# Reading a minibinder interface on 2'-5' RNA ligase

Target, 2'-5' RNA ligase: MRPQDLANFIGKEIVATEKRDGENNTLYPDRIHARSVDGRHHPSRDWLKNWWSKFRHEIPEGHRICGEGLWARHSIAYHLGKDGMFFEGFSMWDDRNRCLSWDETMLYFELLGIKSVPVLYRGIFDEDVIKKLYDPKRDYEKSEGYVIRLAEGFHYSKFQQSVCKYVRKDHVQTKDHWMHSEIVPNI

Starting minibinder, 68 residues: MSSISDSDEILFGFERDDRLYFVVKTESGEVYVVLRDEDGDEEVVAQITAFEAYALFLSVKVVYKGFN

Here is the predicted structure of the unmutated complex.
Amino acid sequence: MRPQDLANFIGKEIVATEKRDGENNTLYPDRIHARSVDGRHHPSRDWLKNWWSKFRHEIPEGHRICGEGLWARHSIAYHLGKDGMFFEGFSMWDDRNRCLSWDETMLYFELLGIKSVPVLYRGIFDEDVIKKLYDPKRDYEKSEGYVIRLAEGFHYSKFQQSVCKYVRKDHVQTKDHWMHSEIVPNI
Amino acid sequence: MSSISDSDEILFGFERDDRLYFVVKTESGEVYVVLRDEDGDEEVVAQITAFEAYALFLSVKVVYKGFN
């Protein structure tokens, strides 16, 4: 992360979350959008669509929920079969294209039965704490990295200064594995 | 529901006019506003939608959050 990427966090409350290794998905009241570029049939999208259909009418018009689909193993294996939950949300956006505060997001996730990505830290931005969120010796095989965001809400036009991510070295190389081989579920 | 049970999820609590309220979600997904008196007795005062719970959260003095 570059020093200029962190300047807007100084003195502000932030939330640091684990960056999950899966497929980015956006849930709307009327559709799901996946950022994946492949055209293959995905059992993860079947599970996601069925699960989302149970609560989609409770997503306010013009709102969207962003999260990570975790059915298909990418580079990092997860063990999610006991809970049977293969989506983890990380943000919610209103009809004015504003990211809801973390509190508002967590409330809505609880109301809709949406699991969030793991929270690693919440508090006033502290560079020494942030530097310790990922240790290659401890975490390389278990975590893609982390995301920090302002705890308060912000408009999409402020995204670059309100959200910052760290991605472990060489992560992209291992993502191609699942796109070129049989899908292995994270059960 | 007549009172908060062990299986109900307390989403948040708020104060208004020196009264303590809780917004709770049942296992079936129903959302209620519950008044708790000074003796700890509880009364359901409304059933509300998810959006109404969100709108309420924005407008009241929140004193407890059941989420992080």
């Amino acid at each position: 992360m570059r020093p200029q990427d962190l300047a807007n966090f100084i003195g502000k409350e932030i939330v640091a979350t684990e960056k999950r290794d899966g497929e980015n998905n956006t849930l709307y009241p009327d559709r799901i959008h996946a950022r994946s570029v492949d055209g293959r049939h995905h059992p993860s999208r079947d599970w996601l669509k069925n699960w989302w259909s149970k609560f989609r009418h409770e997503i306010p018009e013009g709102h969207r929920i962003c999260g990570e689909g975790l059915w298909a193993r990418h580079s990092i294996a997860y063990h999610l079969g006991k809970d049977g939950m293969f989506f983890e949300g990380f943000s919610m956006w209103d009809d004015r294209n504003r990211c809801l505060s973390w509190d508002e997001t967590m409330l809505y996730f609880e109301l809709l039965g949406i699991k969030s990505v793991p929270v690693l830290y919440r508090g006033i931005f502290d560079e020494d704490v942030i530097k310790k969120l990922y240790d290659p010796k401890r975490d390389y095989e278990k975590s893609e990295g982390y995301v920090i965001r302002l705890a308060e809400g912000f408009h999409y036009s402020k995204f670059q200064q309100s959200v910052c991510k760290y991605v472990r070295k060489d992560h992209v190389q291992t993502k191609d594995h699942w796109m070129h081989s049989e899908i292995v579920p994270n059960i | 529901m007549s009172s908060i049970s062990d299986s109900d999820e307390i989403l948040f609590g708020f104060e208004r006019d020196d009264r303590l309220y809780f917004v709770v979600k049942t296992e079936s997904g129903e959302v209620y506003v519950v008044l708790r008196d000074e003796d700890g007795d509880e009364e359901v005062v409304a059933q509300i939608t998810a959006f109404e719970a969100y709108a309420l959260f924005l407008s009241v003095k929140v004193v407890y959050k059941g989420f992080n």

The site centres on a target helix that mixes hydrophobic residues (M106, L107, Y108, L111) with acidic ones (D103, E104, E110). The binder meets it with a helix, several strands and a terminal loop.

All structures and binding effects here come from computation, and only experiments could confirm them. Each step makes one substitution in the template, the best design so far.

## 1. Binder position 50

Q: A50, in the binder helix, rests against target L111. What does A to Y at position 50 do?

A: Predicted affinity decreases. The variant has no reliable pose, so its contacts cannot tell us why.

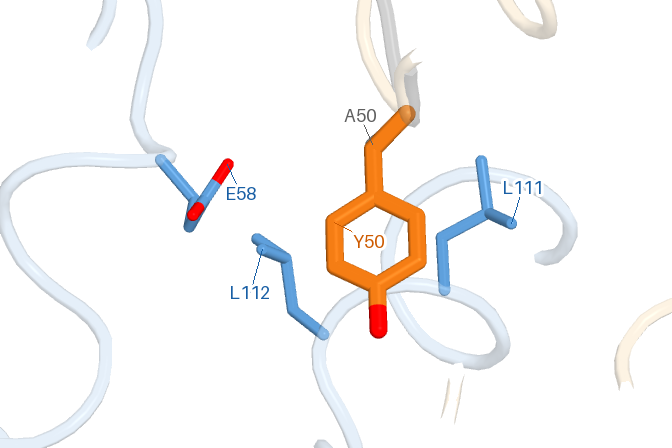
A to Y at position 50, with the old side chain gray, the new one orange, and target E58, L111 and L112 blue. Dashes in these pictures mark polar contacts in a single prediction; the description keeps to bonds found in a majority of the models.

## 2. Binder position 58

Q: The binder's helical L58 touches target E104. How does L to Y at position 58 fare?

A: It is predicted to be deleterious. The binding geometry is uncertain, though a bulky ring may sit poorly beside the acid.

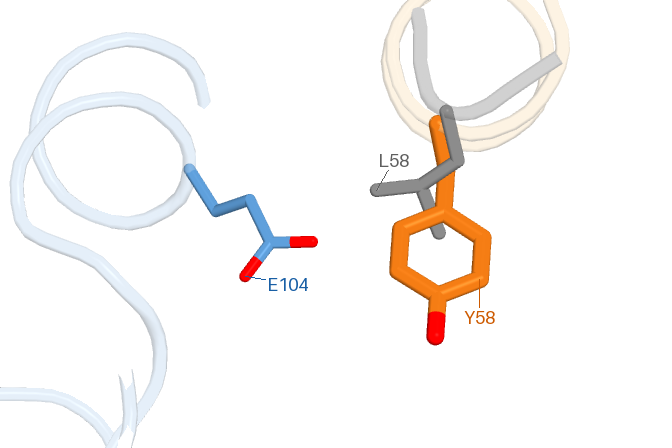
L to Y at position 58, beside target E104.

## 3. Binder position 57

Q: F57, on the binder helix, lies across target D103, E104 and L107. What follows from F to L at position 57?

A: Modelled affinity decreases, and no dependable pose emerges. Leucine may be unable to cover the surface the ring spans.

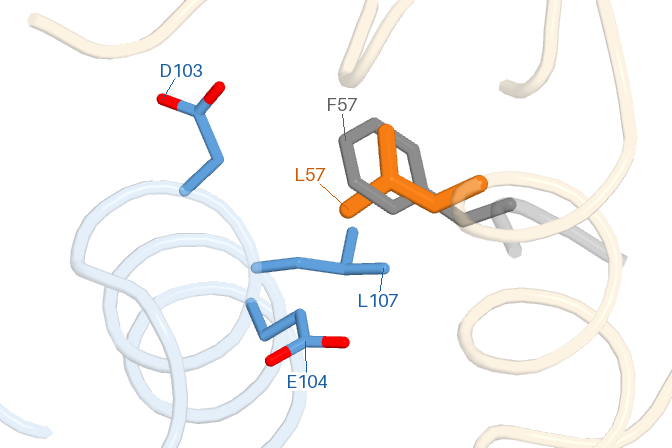
F to L at position 57, with target D103, E104 and L107.

## 4. Binder position 58

Q: Binder L58 still contacts target E104. What about L to K at position 58?

A: Predicted affinity increases, and this variant becomes the template. K58 keeps the contact. No salt bridge appears, but a positive charge plausibly suits this acidic patch better than leucine or tyrosine does.

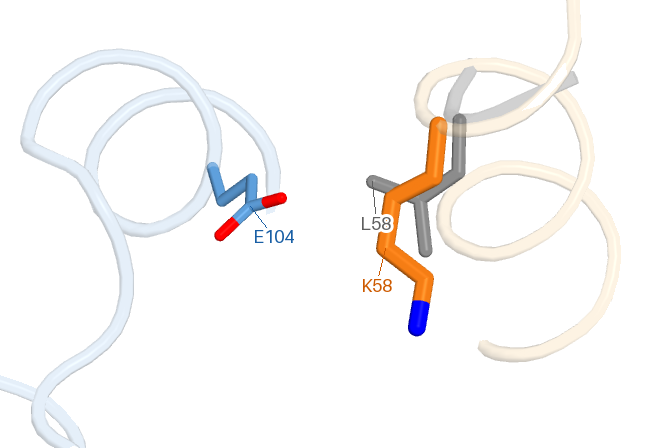
L to K at position 58, beside target E104.

## 5. Binder position 50

Q: Binder A50 touches target L111. With K58 in the template, what does A to Y at position 50 do?

A: It is predicted to be strongly deleterious. The binder cannot be placed with confidence, leaving the cause open.

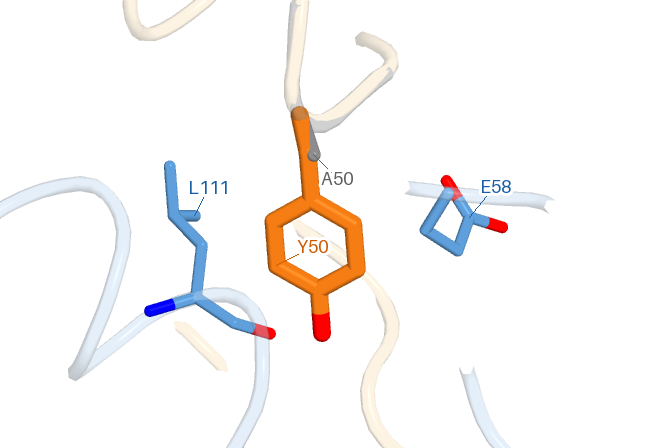
A to Y at position 50, overlaid on the template's pose near target E58 and L111.

## 6. Binder position 53

Q: A53, a turn along the binder helix, also meets target L111. How does A to Q at position 53 fare?

A: Predicted affinity decreases sharply. There is no trustworthy pose, but a longer, polar side chain may fit badly against leucine.

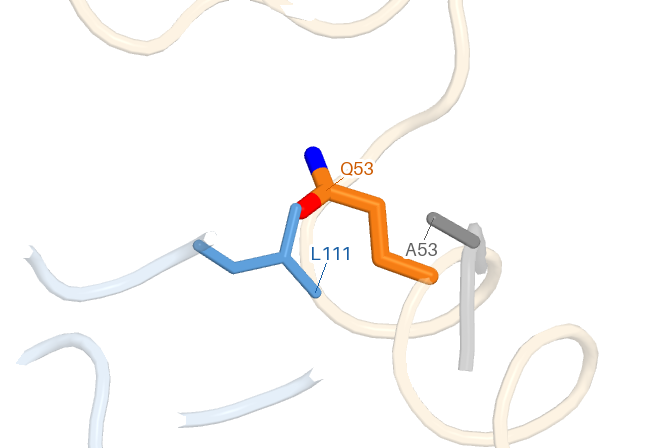
A to Q at position 53, overlaid on the template's pose near target L111.

## 7. Binder position 50

Q: Binder A50 offers target L111 a methyl group. What happens with A to W at position 50?

A: A large decrease in affinity is predicted, with no settled pose. This template may have trouble accommodating a large ring here.

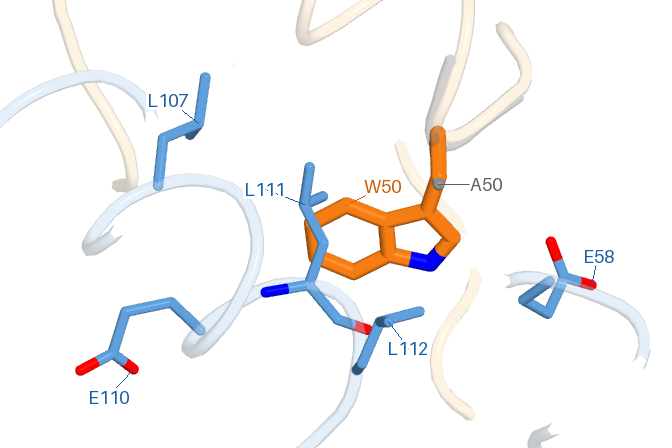
A to W at position 50, overlaid on the template's pose near target E58, L111 and L112.

## 8. Binder position 57

Q: Binder F57 covers target D103, E104 and L107. What does F to R at position 57 bring?

A: The substitution is predicted to be strongly deleterious, and its contacts are uncertain. Together with step 3, this suggests that aromatic packing matters more here than matching the nearby acids.

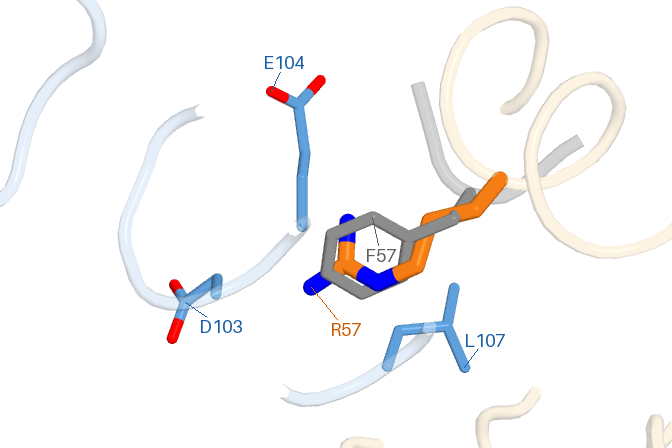
F to R at position 57, with target D103, E104 and L107.

## 9. Binder position 53

Q: Binder A53 sits against target L111. What about A to V at position 53?

A: Computed affinity decreases steeply, without a reliable pose. Since hydrophobic valine and polar glutamine both do poorly, limited room is a likely explanation.

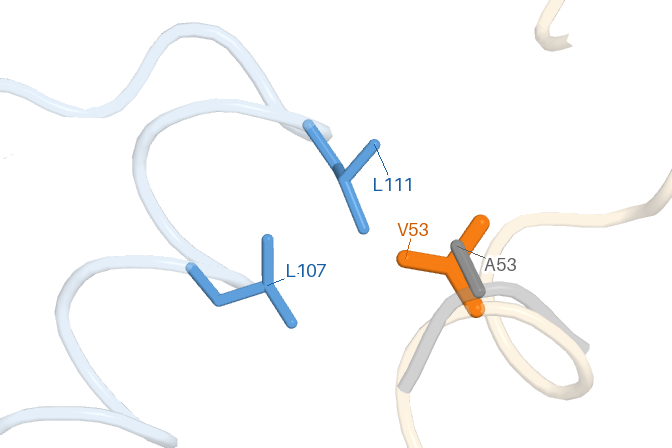
A to V at position 53, with target L107 and L111.

## 10. Binder position 51

Q: The binder's helical F51 leans on P60 in a target loop. How does F to E at position 51 fare?

A: It is predicted to be deleterious. Binder E51 loses that contact and only grazes target Y108, probably giving up useful packing between ring and proline.

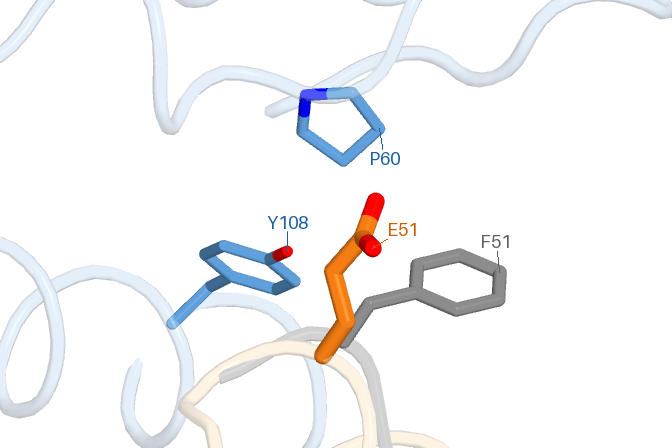
F to E at position 51, with target P60 and Y108.

## 11. Binder position 54

Q: Y54, on the binder helix, contacts target L100, E104 and Y108. What follows from Y to I at position 54?

A: Predicted affinity decreases. I54 meets target L107, Y108 and L111, while binder F51 loses target P60 and binder A53 loses target L111. The shorter, branched residue may change how the helix sits.

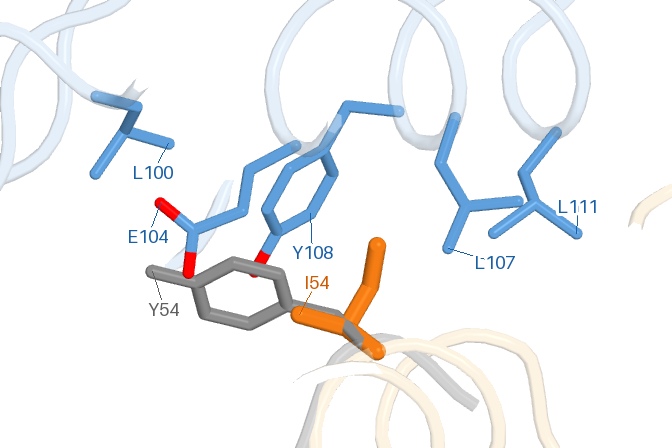
Y to I at position 54, among target L100, E104, L107, Y108 and L111.

## 12. Binder position 9

Q: E9, on the binder's first strand, lies near target E110. What does E to K at position 9 do?

A: It is predicted to be beneficial, and K9 joins the template. K9 only brushes E110, so relief of charge repulsion is the likely gain. Binder K25 also regains packing with target L111 and a hydrogen bond to its backbone.

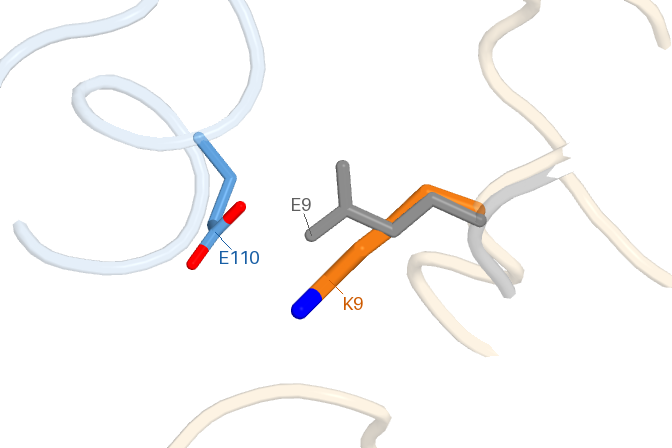
E to K at position 9, beside target E110.

## 13. Binder position 50

Q: Binder A50 touches target L111. With K9 and K58 in the template, what does A to Y at position 50 do?

A: Predicted affinity increases greatly, and Y50 is carried forward. Its ring reaches target E58, L111 and L112, apparently outweighing binder A53's lost contact with L111. Only K9 distinguishes this variant from that of step 5, so removing the repulsion may let the binder settle where tyrosine fits.

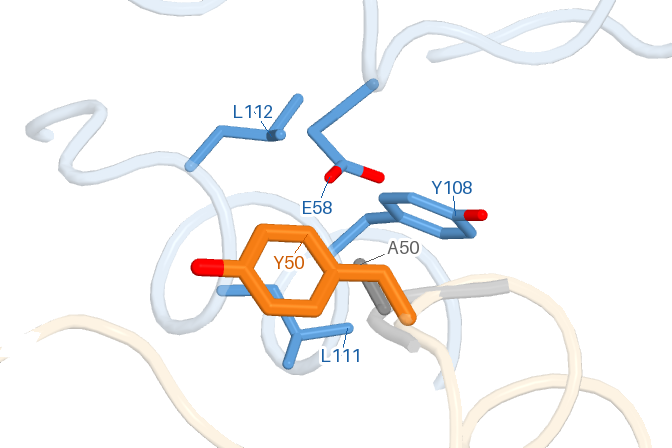
A to Y at position 50, among target E58, Y108, L111 and L112.

## 14. Binder position 25

Q: K25, on the binder's second strand, touches target L111 and hydrogen bonds to the backbone of E110 and L111. How does K to I at position 25 fare?

A: Modelled affinity decreases. I25 keeps the packing, but its side chain cannot donate hydrogen bonds, which probably explains the cost.

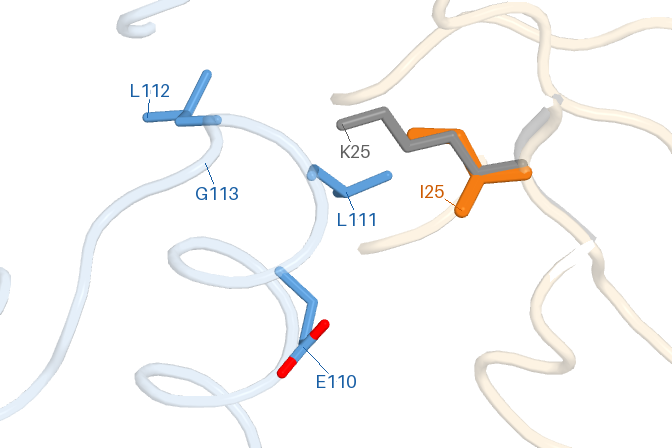
K to I at position 25, near target E110, L111, L112 and G113.

## 15. Binder position 54

Q: Binder Y54 nestles among target L100, E104 and Y108. What happens with Y to R at position 54?

A: It is predicted to be strongly deleterious. R54 keeps target L100 and Y108 and hydrogen bonds to target H63, while both R54 and binder K58 form salt bridges with E104. These contacts do not explain the loss; stripping water from a charged group may be costly here.

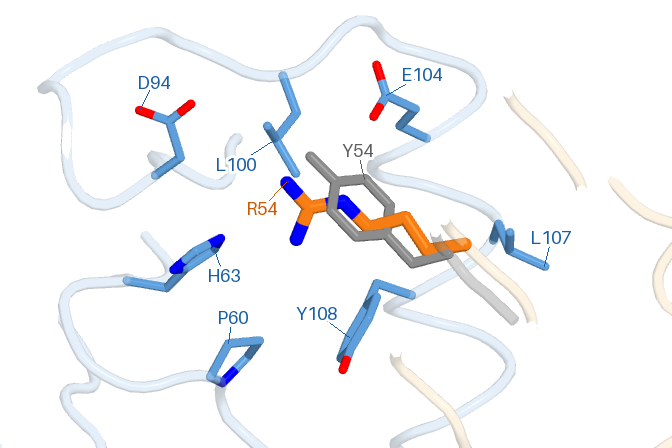
Y to R at position 54, among target H63, L100, E104 and Y108.

## 16. Binder position 51

Q: Binder F51 contacts target P60, and its backbone hydrogen bonds to target Y108. What about F to W at position 51?

A: The substitution is predicted to be neutral, so the template keeps F51. W51 touches target P60 and H63 but loses the Y108 bond, while binder Y50 gains one to the backbone of target L111. Gains and losses may cancel.

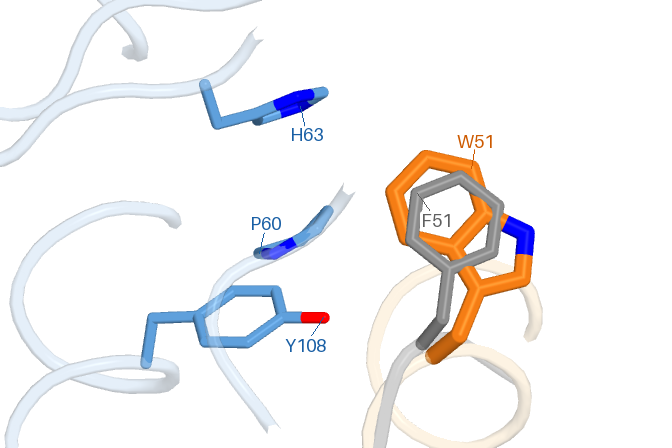
F to W at position 51, with target P60, H63 and Y108.

## 17. Binder position 50

Q: Binder Y50 spans target E58, L111 and L112. What does Y to N at position 50 bring?

A: Predicted affinity decreases sharply. N50 hydrogen bonds to target E58 and touches L111, which binder A53 also meets again. Target L112 is lost, and a polar bond seems a poor replacement for the ring's broad surface.

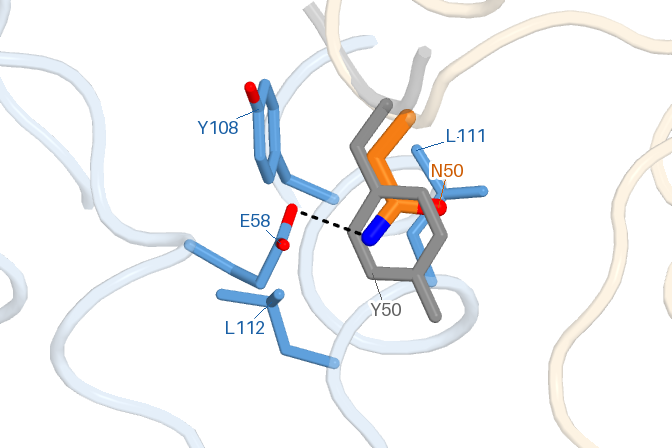
Y to N at position 50, among target E58, Y108, L111 and L112.

## 18. Binder position 54

Q: Binder Y54 lies against target L100, E104 and Y108. How does Y to K at position 54 fare?

A: A large decrease in affinity is predicted. K54 retains target L100 and Y108, and binder Y50 picks up Y108, but neither K54 nor binder K58 now rests on E104. As with isoleucine and arginine, the missing ring is a plausible cause.

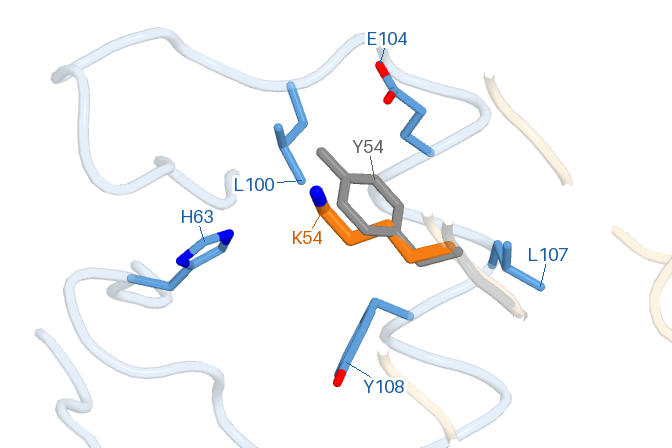
Y to K at position 54, among target L100, E104 and Y108.

## The best design and what the target wants

The best design, from step 13, is: MSSISDSDKILFGFERDDRLYFVVKTESGEVYVVLRDEDGDEEVVAQITYFEAYALFKSVKVVYKGFN

It carries E to K at position 9, A to Y at position 50 and L to K at position 58. Its predicted affinity is far above that of the start, and its interface is modelled with confidence.

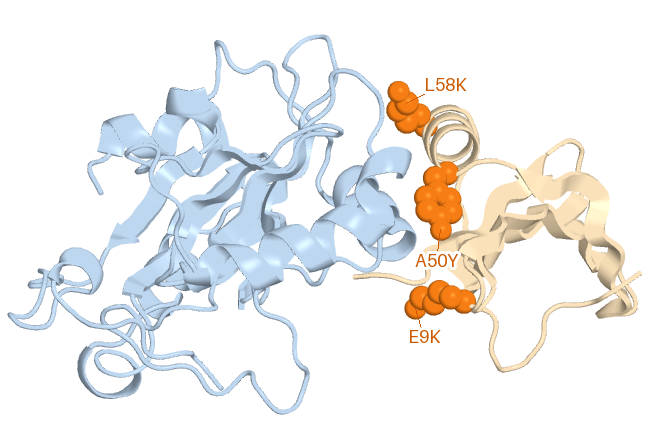
The final complex, with the target pale blue, the binder pale orange and the substituted side chains as orange spheres.

The predictions favor an aromatic face on the binder helix: Y50 against target L111 and L112, F51 or W51 against target P60, Y54 against target L100 and Y108, and F57 against target L107. Binder L11, F12 and F67 also cover L107, and binder K65 pairs with target D103, though these positions are untested.

Around this face, the predictions favor binder lysines: K9 near target E110, K58 near target E104, and K25 bonding to the target backbone. They disfavor an acid at position 9, non-aromatic replacements for the helix's rings, even ones that add salt bridges, and residues larger than alanine at position 53, at least while E9 is present. Tyrosine at position 50 is favored only once K9 is in place, so a substitution needs judging in the template that carries it.